# Designing a minibinder against a Ruegeria HEAT repeat protein

The target is a HEAT repeat protein from Ruegeria, or possibly one domain of it.

Target sequence: MATVDDLRNELTDYDGRDPSVLSEIAARHEDQPWFLSSLADLAPDEEAVVSEGATWIIKAMVEKGHDFMPQDVERLVVGLDEVTAWQAQLHICQSLVHMSVPQEVEPILKQWLNPLLDAPRPFVRAWATDALCRLCDKHSDRWNVLEQMSEDKAASVRSRVRNLMTEFGER

Starting binder sequence: SAALQARIEEFERLKARVDELEAKFDAATSQAAKNALLAELRPLKKQLEKLGGTVGNQFPGQEELGDEIYEAVDKIVEKENQ

In silico complex, binder last:
Amino acid sequence: MATVDDLRNELTDYDGRDPSVLSEIAARHEDQPWFLSSLADLAPDEEAVVSEGATWIIKAMVEKGHDFMPQDVERLVVGLDEVTAWQAQLHICQSLVHMSVPQEVEPILKQWLNPLLDAPRPFVRAWATDALCRLCDKHSDRWNVLEQMSEDKAASVRSRVRNLMTEFGER
Amino acid sequence: SAALQARIEEFERLKARVDELEAKFDAATSQAAKNALLAELRPLKKQLEKLGGTVGNQFPGQEELGDEIYEAVDKIVEKENQ
């Protein structure tokens, strides 16, 4: 059974717009121990819809409470520089709050997130801000990111910053 | 798609109600009237925030619509800060 290749083929049916195909793929495989690891390997795929679809399913599964194990986070981190589709970047940012990020890879994730604060898409900037703030151990570092992004030209970014400032407190 | 169109129609309904309340807010002459209007706006702000997140997260390619929704949220926040 060529699990990663078969899964990749299923993801080529994704049209980049309607996630119902992705939900069906997730429903078929969510209980399989290989599934999240295979999605992590597909996150850096050269085909945008495969990368976008794999990362969307990762996001959906961790939001439902599935464990994305530290070794899966490590697999994802290996390919991060190859994740160039903005939807895939967005999905990873949205997923990070639900993951147990190993200390060893935390600096790599912060380094990957930091340029996304200047991404051309407002939703990528907003969720990169969210993810980076949650990875910061020191409140002062977190607050510096929030203050930087509070002046963003996009309403979606400013709204997310306001919510984060409420969540973490004013200091 | 039908799901996206439903979200657009939801935004149009919420925006119309918010615009009505904001016009009343701008015309109000007492703080008590303004505070009552803010009480009506706050649940609409929450609904708009949820809708903007849903549109931006679940409908790839619709991030501009998501930003329009969040612009409506920002206008309510401006009234709250007056």

All structures here are computed, and every gain, loss or preservation of binding is a prediction rather than a measurement.

## Step 1: Asp67→Ile and Val77→Trp

This pair, in the binder's third helix, ranks lower than the starting design, which remains the reference. Asp67 packs against the target's Pro122 and hydrogen-bonds to its Ser156, while Val77 rests on the target's Arg162. Isoleucine cannot make that side-chain bond, and tryptophan needs far more room than valine. Either could be responsible, but the variant has no reliable pose to inspect.

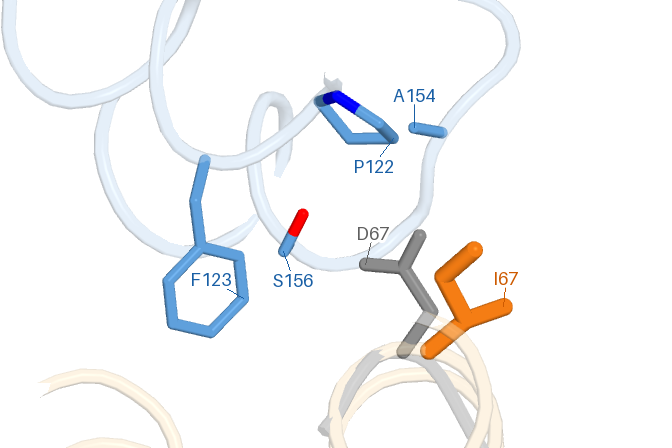
Asp67→Ile overlaid on the earlier pose, with the old side chain gray, the new one orange, and target Pro122, Phe123, Ala154 and Ser156 blue. These views use one predicted model apiece and draw its polar contacts as dashes; the text follows the consensus of the predictions, so the two can differ.

## Step 2: Glu49→Gly and Gln58→Asp

These substitutions in the second helix are predicted to be harmful and are dropped. Glu49 only grazes the target's Ser159 and Asn163, and Gln58 its Pro19. Such faint contacts do not explain why the variant cannot be placed confidently. Glycine's flexibility might loosen the helix.

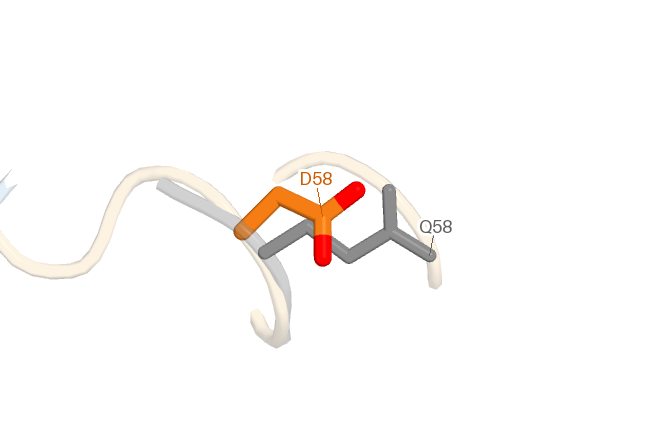
Gln58→Asp overlaid on the earlier pose, with no target residue near enough to draw.

## Step 3: Ala32→Glu and Asn57→Ser

The modelled interaction gets stronger, and this variant becomes the reference. Both positions lie in the second helix, where residue 32 makes no lasting target contact in either form. Ser57 keeps asparagine's backbone hydrogen bond to the target's Lys59 but loses the bond to its Gln94. Meanwhile, binder Glu49 gains a hydrogen bond to target Ser159. A smaller residue at 57 may let the helix settle differently, though neither substitution is tested alone.

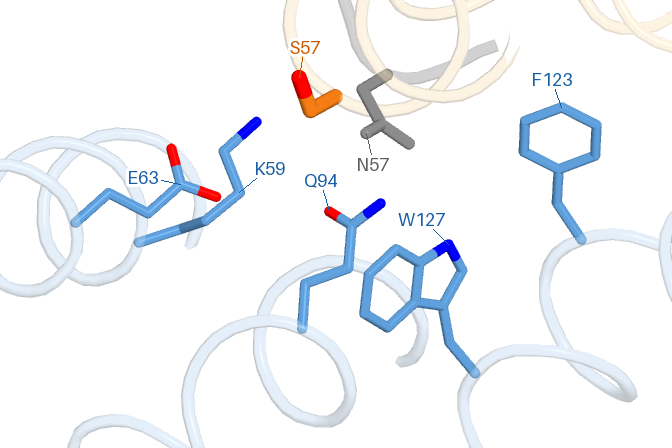
Asn57→Ser beside the target's Lys59, Glu63, Gln94, Phe123 and Trp127.

## Step 4: Glu49→Thr and Glu63→Val

This variant scores far below the reference and is discarded. In the reference, binder Glu49 hydrogen-bonds to target Ser159. Binder Glu63, in the third helix, packs on target Arg121 and Pro122 and forms a salt bridge with that arginine. Threonine may be too short for the first role, and valine lacks the charge for the second. No dependable pose emerges.

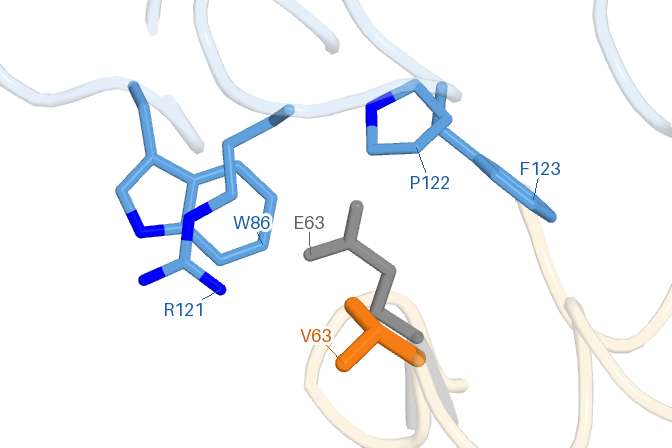
Glu63→Val overlaid on the earlier pose, near target Trp86, Arg121, Pro122 and Phe123.

## Step 5: Val55→Ile and Glu63→Asp

Together these are predicted to boost binding greatly, and both are carried forward. Val55, in the second helix, has no steady target contact, whereas the longer Ile55 reaches the target's Phe123. Asp63 keeps the salt bridge to target Arg121 but gives up glutamate's packing.

The pose also shifts. The binder's loop residue Pro60 now packs on target Trp86 and Leu90, and binder Glu71 pairs with target Arg158, while the Glu49 hydrogen bond disappears. The added nonpolar contact plausibly drives the gain, but the credit cannot be divided between the substitutions.

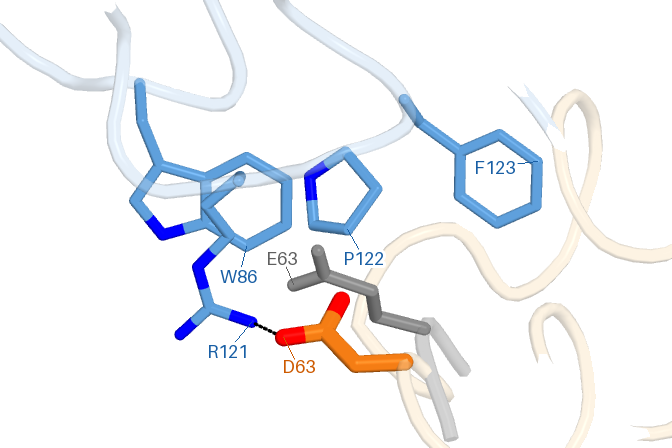
Glu63→Asp beside target Trp86, Arg121, Pro122 and Phe123.

## Step 6: Gly56→Glu

This single substitution in the second helix ranks far higher and gives the new reference. Glycine offers only a backbone hydrogen bond to the target's Gln94. In its place, glutamate packs on target Phe123, hydrogen-bonds to Trp127 and forms a salt bridge with Arg160.

Here the credit belongs to one residue. The likely reason is that the whole side chain finds a use: its carbon stem lies against an aromatic ring, while its charged tip meets hydrogen-bond donors and a positive charge.

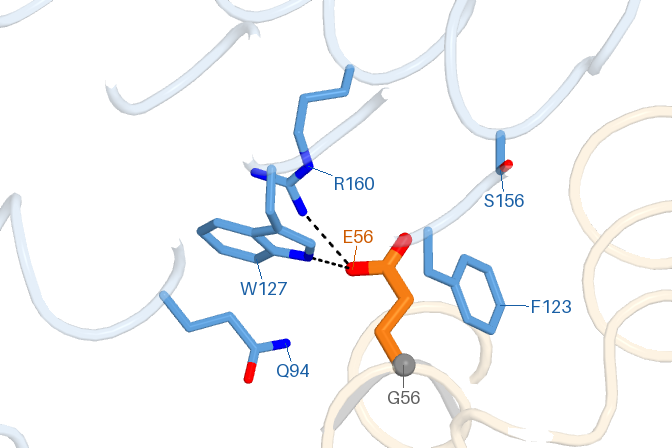
Gly56→Glu among target Gln94, Phe123, Trp127, Ser156 and Arg160.

## Step 7: Gly66→His and Tyr70→Thr

With these third-helix substitutions, the modelled interaction gets much weaker, so the reference stands. His66 packs on the target's Phe123, which glycine hardly reaches. However, Tyr70 spans target Ala155, Ser156 and Ser159, and threonine touches only Ala155.

The pose shifts, and binder Ile55, Pro60 and Glu71 lose their packing on target Phe123, Leu90 and Ala155, respectively. A new contact can evidently come at the expense of established ones.

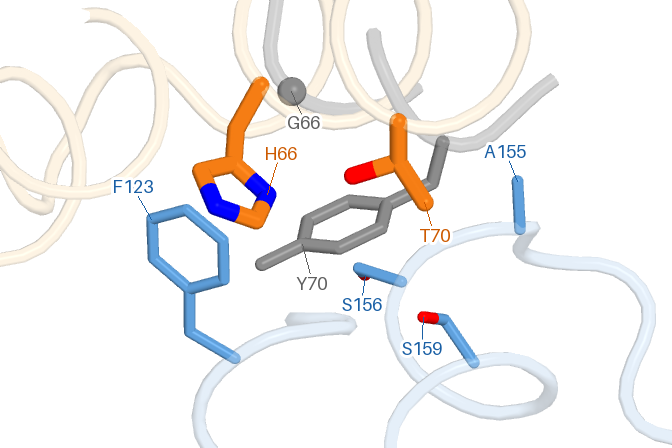
Tyr70→Thr and Gly66→His with target Phe123, Ala155, Ser156 and Ser159.

## Step 8: Pro60→Ile and Asp63→Glu

The pair ranks far lower and is not kept. In a shifted pose, Ile60 packs on the target's Trp56, leaving the Trp86 and Leu90 surface that proline covers. Glu63 retains the bridge to target Arg121 and adds packing on Trp86 and Phe123. Elsewhere, binder Ile55 loses target Phe123, and binder Glu71 loses its bridge to Arg158. Proline's rigid ring may hold the loop in register, although the longer acid could also displace the binder.

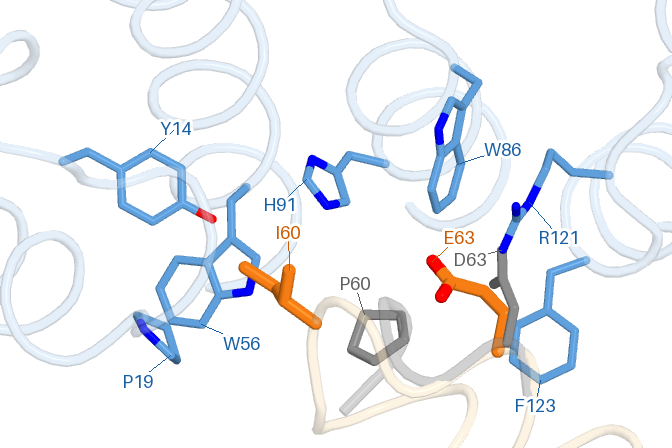
Pro60→Ile and Asp63→Glu, with the old binder overlaid on the new pose, near target residues including Trp56, Trp86, Arg121 and Phe123.

## Step 9: Glu56→Phe and Val77→Tyr

These substitutions are predicted to diminish binding sharply, and the reference is unchanged. Phenylalanine might seem a good partner for the target's Phe123, but it cannot reproduce glutamate's polar bonds to Trp127 and Arg160. Tyrosine also brings a large ring to the spot where valine meets target Arg162. Without a trustworthy pose, lost bonds and crowding both remain possible causes.

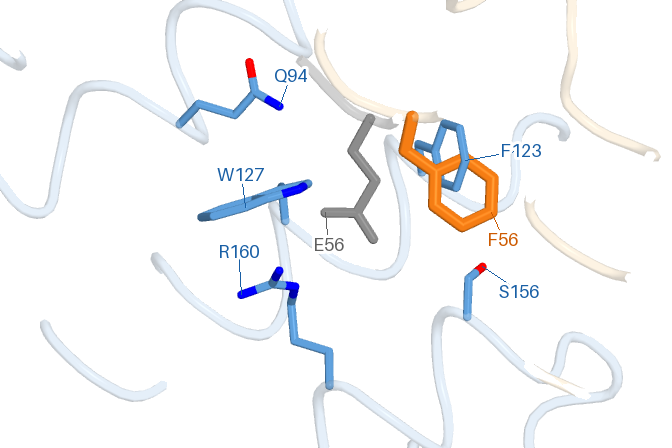
Glu56→Phe overlaid on the earlier pose, among target Gln94, Phe123, Trp127, Ser156 and Arg160.

## Step 10: Glu56→Leu and Pro60→Met

The result scores far below the reference and is set aside. Leucine is closer to glutamate in size, yet it also has nothing polar to offer target Trp127 and Arg160. Methionine is nonpolar enough for target Trp86 and Leu90 but lacks proline's backbone restraint. The binder's placement becomes uncertain, suggesting that hydrophobic side chains alone are not enough.

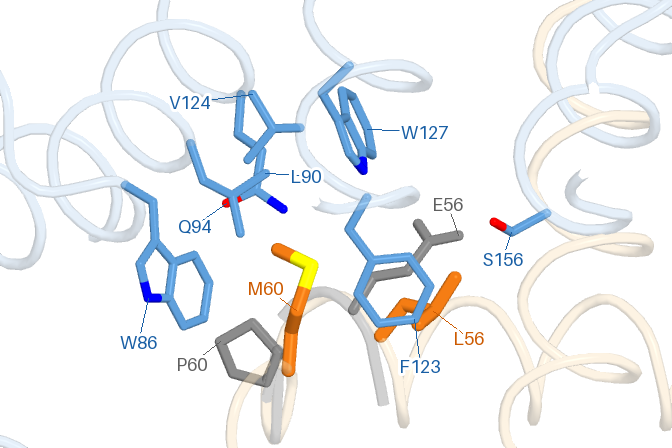
Glu56→Leu and Pro60→Met overlaid on the earlier pose, near target residues including Trp86, Leu90, Phe123 and Trp127.

## Step 11: Pro60→Ala and Gln62→Asn

Changing these loop residues is predicted to be very harmful, and neither change is retained. Alanine has less surface than proline to lay against target Trp86 and Leu90, while Gln62 merely brushes target Phe123 to begin with. No convincing pose is found. The loss of proline is the likelier cause, since its replacements rank poorly whether larger or smaller, though each comes with a second substitution.

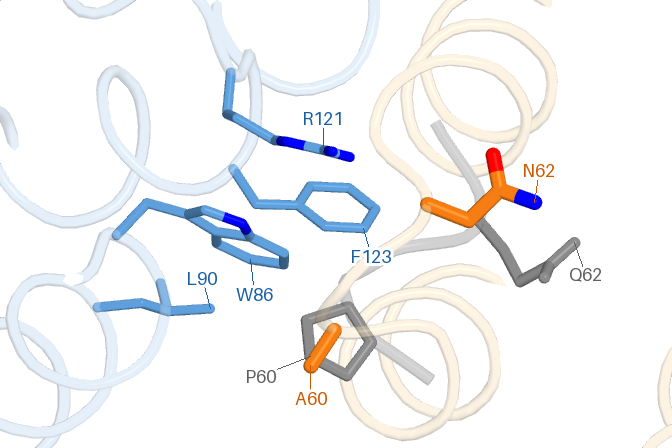
Pro60→Ala and Gln62→Asn overlaid on the earlier pose, by target Trp86, Leu90, Arg121 and Phe123.

## Step 12: Glu56→Ala and Tyr70→Gln

The modelled interaction weakens greatly, leaving the reference in place. The binder adopts a different pose, in which neither new residue holds a steady target contact. Glu56's links to target Phe123, Trp127 and Arg160 are gone, as is Tyr70's packing on Ala155, Ser156 and Ser159. These side chains, on separate helices, probably help fix the binder's orientation.

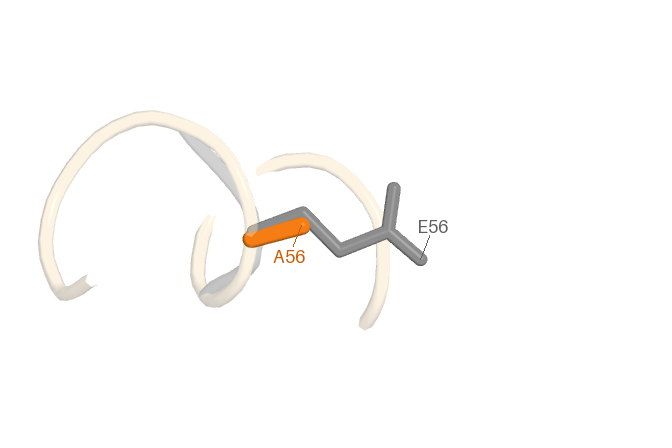
Glu56→Ala with the old binder overlaid on the new pose and no target residue close enough to draw.

## Step 13: Tyr70→Trp and Glu71→Tyr

This third-helix pair ranks far below the reference and is dropped. Tryptophan stays aromatic, but its fused rings may fit poorly where tyrosine lies across target Ala155, Ser156 and Ser159. Binder Glu71 packs on the same alanine and bridges to target Arg158, a charge pairing that tyrosine cannot supply. The variant yields no reliable pose to separate these effects.

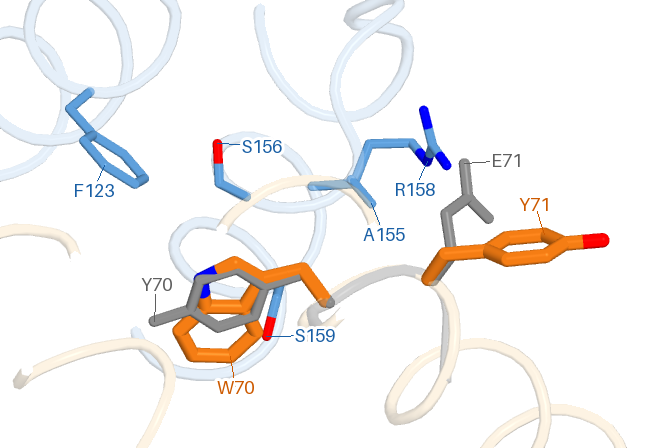
Tyr70→Trp and Glu71→Tyr overlaid on the earlier pose, by target Phe123, Ala155, Ser156, Arg158 and Ser159.

## Step 14: Gly61→Ser and Gly66→Ser

A large drop in binding is predicted, so both glycines stay. Gly61, in the loop, only skims target Trp86 and Arg121, and Gly66, in the third helix, skims Phe123. These contacts do not account for the lack of a credible pose. Position 66 may have little room to spare, which would also fit the shift seen with histidine.

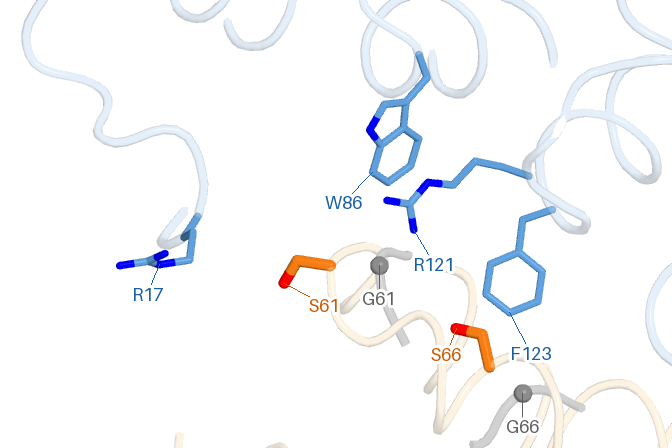
Gly61→Ser and Gly66→Ser overlaid on the earlier pose, near target Arg17, Trp86, Arg121 and Phe123.

## Step 15: Ile55→Val and Tyr70→Phe

These conservative substitutions score below the reference and are not adopted. Val55 still packs on target Phe123, and Phe70 still covers Ala155, Ser156 and Ser159. Binder Glu56 even gains packing on target Trp127. The contacts therefore do not explain the decline, though the missing methyl group or hydroxyl may subtly worsen the fit.

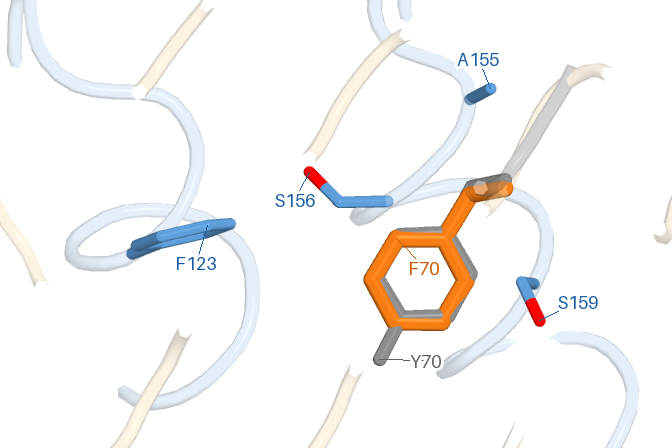
Tyr70→Phe beside target Phe123, Ala155, Ser156 and Ser159.

## Step 16: Gly61→Glu and Asp74→Glu

This combination is predicted to be helpful and becomes the reference. Glu61 packs on the target's Trp86, which glycine scarcely touches. In the third helix, Glu74 keeps aspartate's salt bridge to target Arg158 but loses the one to Arg162.

Binder Asp63 also gains packing on target Pro122, and binder Asp67 gains a hydrogen bond to the backbone of target Ala155. These additions may outweigh the lost bridge, although neither substitution is isolated.

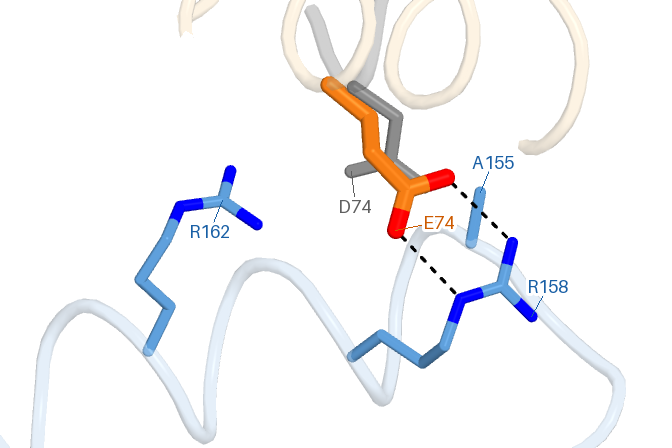
Asp74→Glu beside target Ala155, Arg158 and Arg162.

## Step 17: Glu61→Leu and Tyr70→Trp

The variant ranks far lower and is discarded. Leucine could in principle pack on target Trp86 as glutamate does, but it removes a charge from the loop. Tryptophan again replaces the tyrosine lying on target Ala155, Ser156 and Ser159, and again the binder cannot be placed with confidence. That repetition casts suspicion on Trp70 without clearing Leu61.

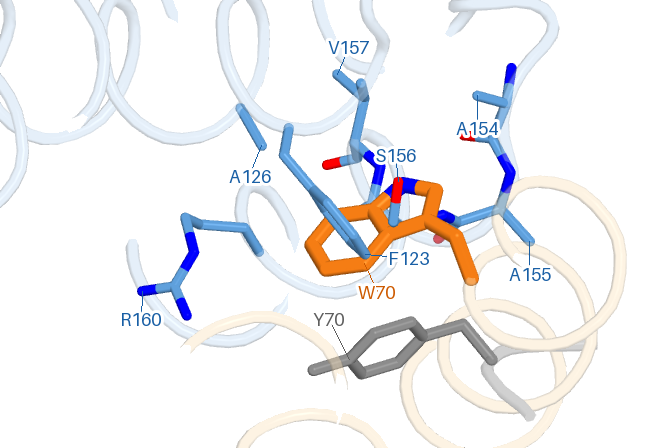
Tyr70→Trp overlaid on the earlier pose, near target residues including Phe123, Ala155, Ser156 and Arg160.

## The final design

The best design is the reference from step 16. It carries Ala32→Glu, Val55→Ile, Gly56→Glu, Asn57→Ser, Gly61→Glu, Glu63→Asp and Asp74→Glu. It ranks far above the starting design, and its interface is predicted with confidence.

Final binder sequence: SAALQARIEEFERLKARVDELEAKFDAATSQEAKNALLAELRPLKKQLEKLGGTIESQFPEQDELGDEIYEAVEKIVEKENQ

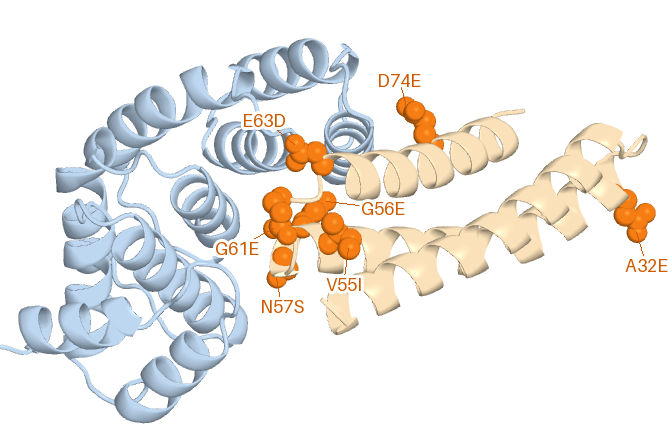
The final complex, with the target pale blue, the binder pale orange and the side chains that differ from the start shown as orange spheres.

## What this target wants from a binder

The predictions favor acidic side chains facing the target's arginines. The clearest case is binder Glu56, which reaches target Arg160 while also engaging Phe123 and Trp127. Binder Asp63 pairs with target Arg121, and binder Glu74 with Arg158. Length may matter alongside charge, as aspartate is present in the better-ranked design in both comparisons with glutamate at 63.

They also favor closely fitted packing. Binder Ile55 sits on target Phe123, Pro60 on Trp86 and Leu90, and Glu61 on Trp86. Along the binder's third helix, Tyr70 covers target Ala155, Ser156 and Ser159, Glu71 rests on Ala155, and the compact Val77 meets Arg162. Small polar residues complete the interface, with binder Ser57 hydrogen-bonding to target Lys59 and binder Asp67 to the backbone of Ala155.

The predictions disfavor nonpolar residues at binder positions 56, 63 and 67, replacement of Pro60 or Gly66, large aromatics at 77, and smaller or bulkier substitutes for Tyr70. These cautions come from paired substitutions, so each is less certain than the predicted benefit of glutamate at 56.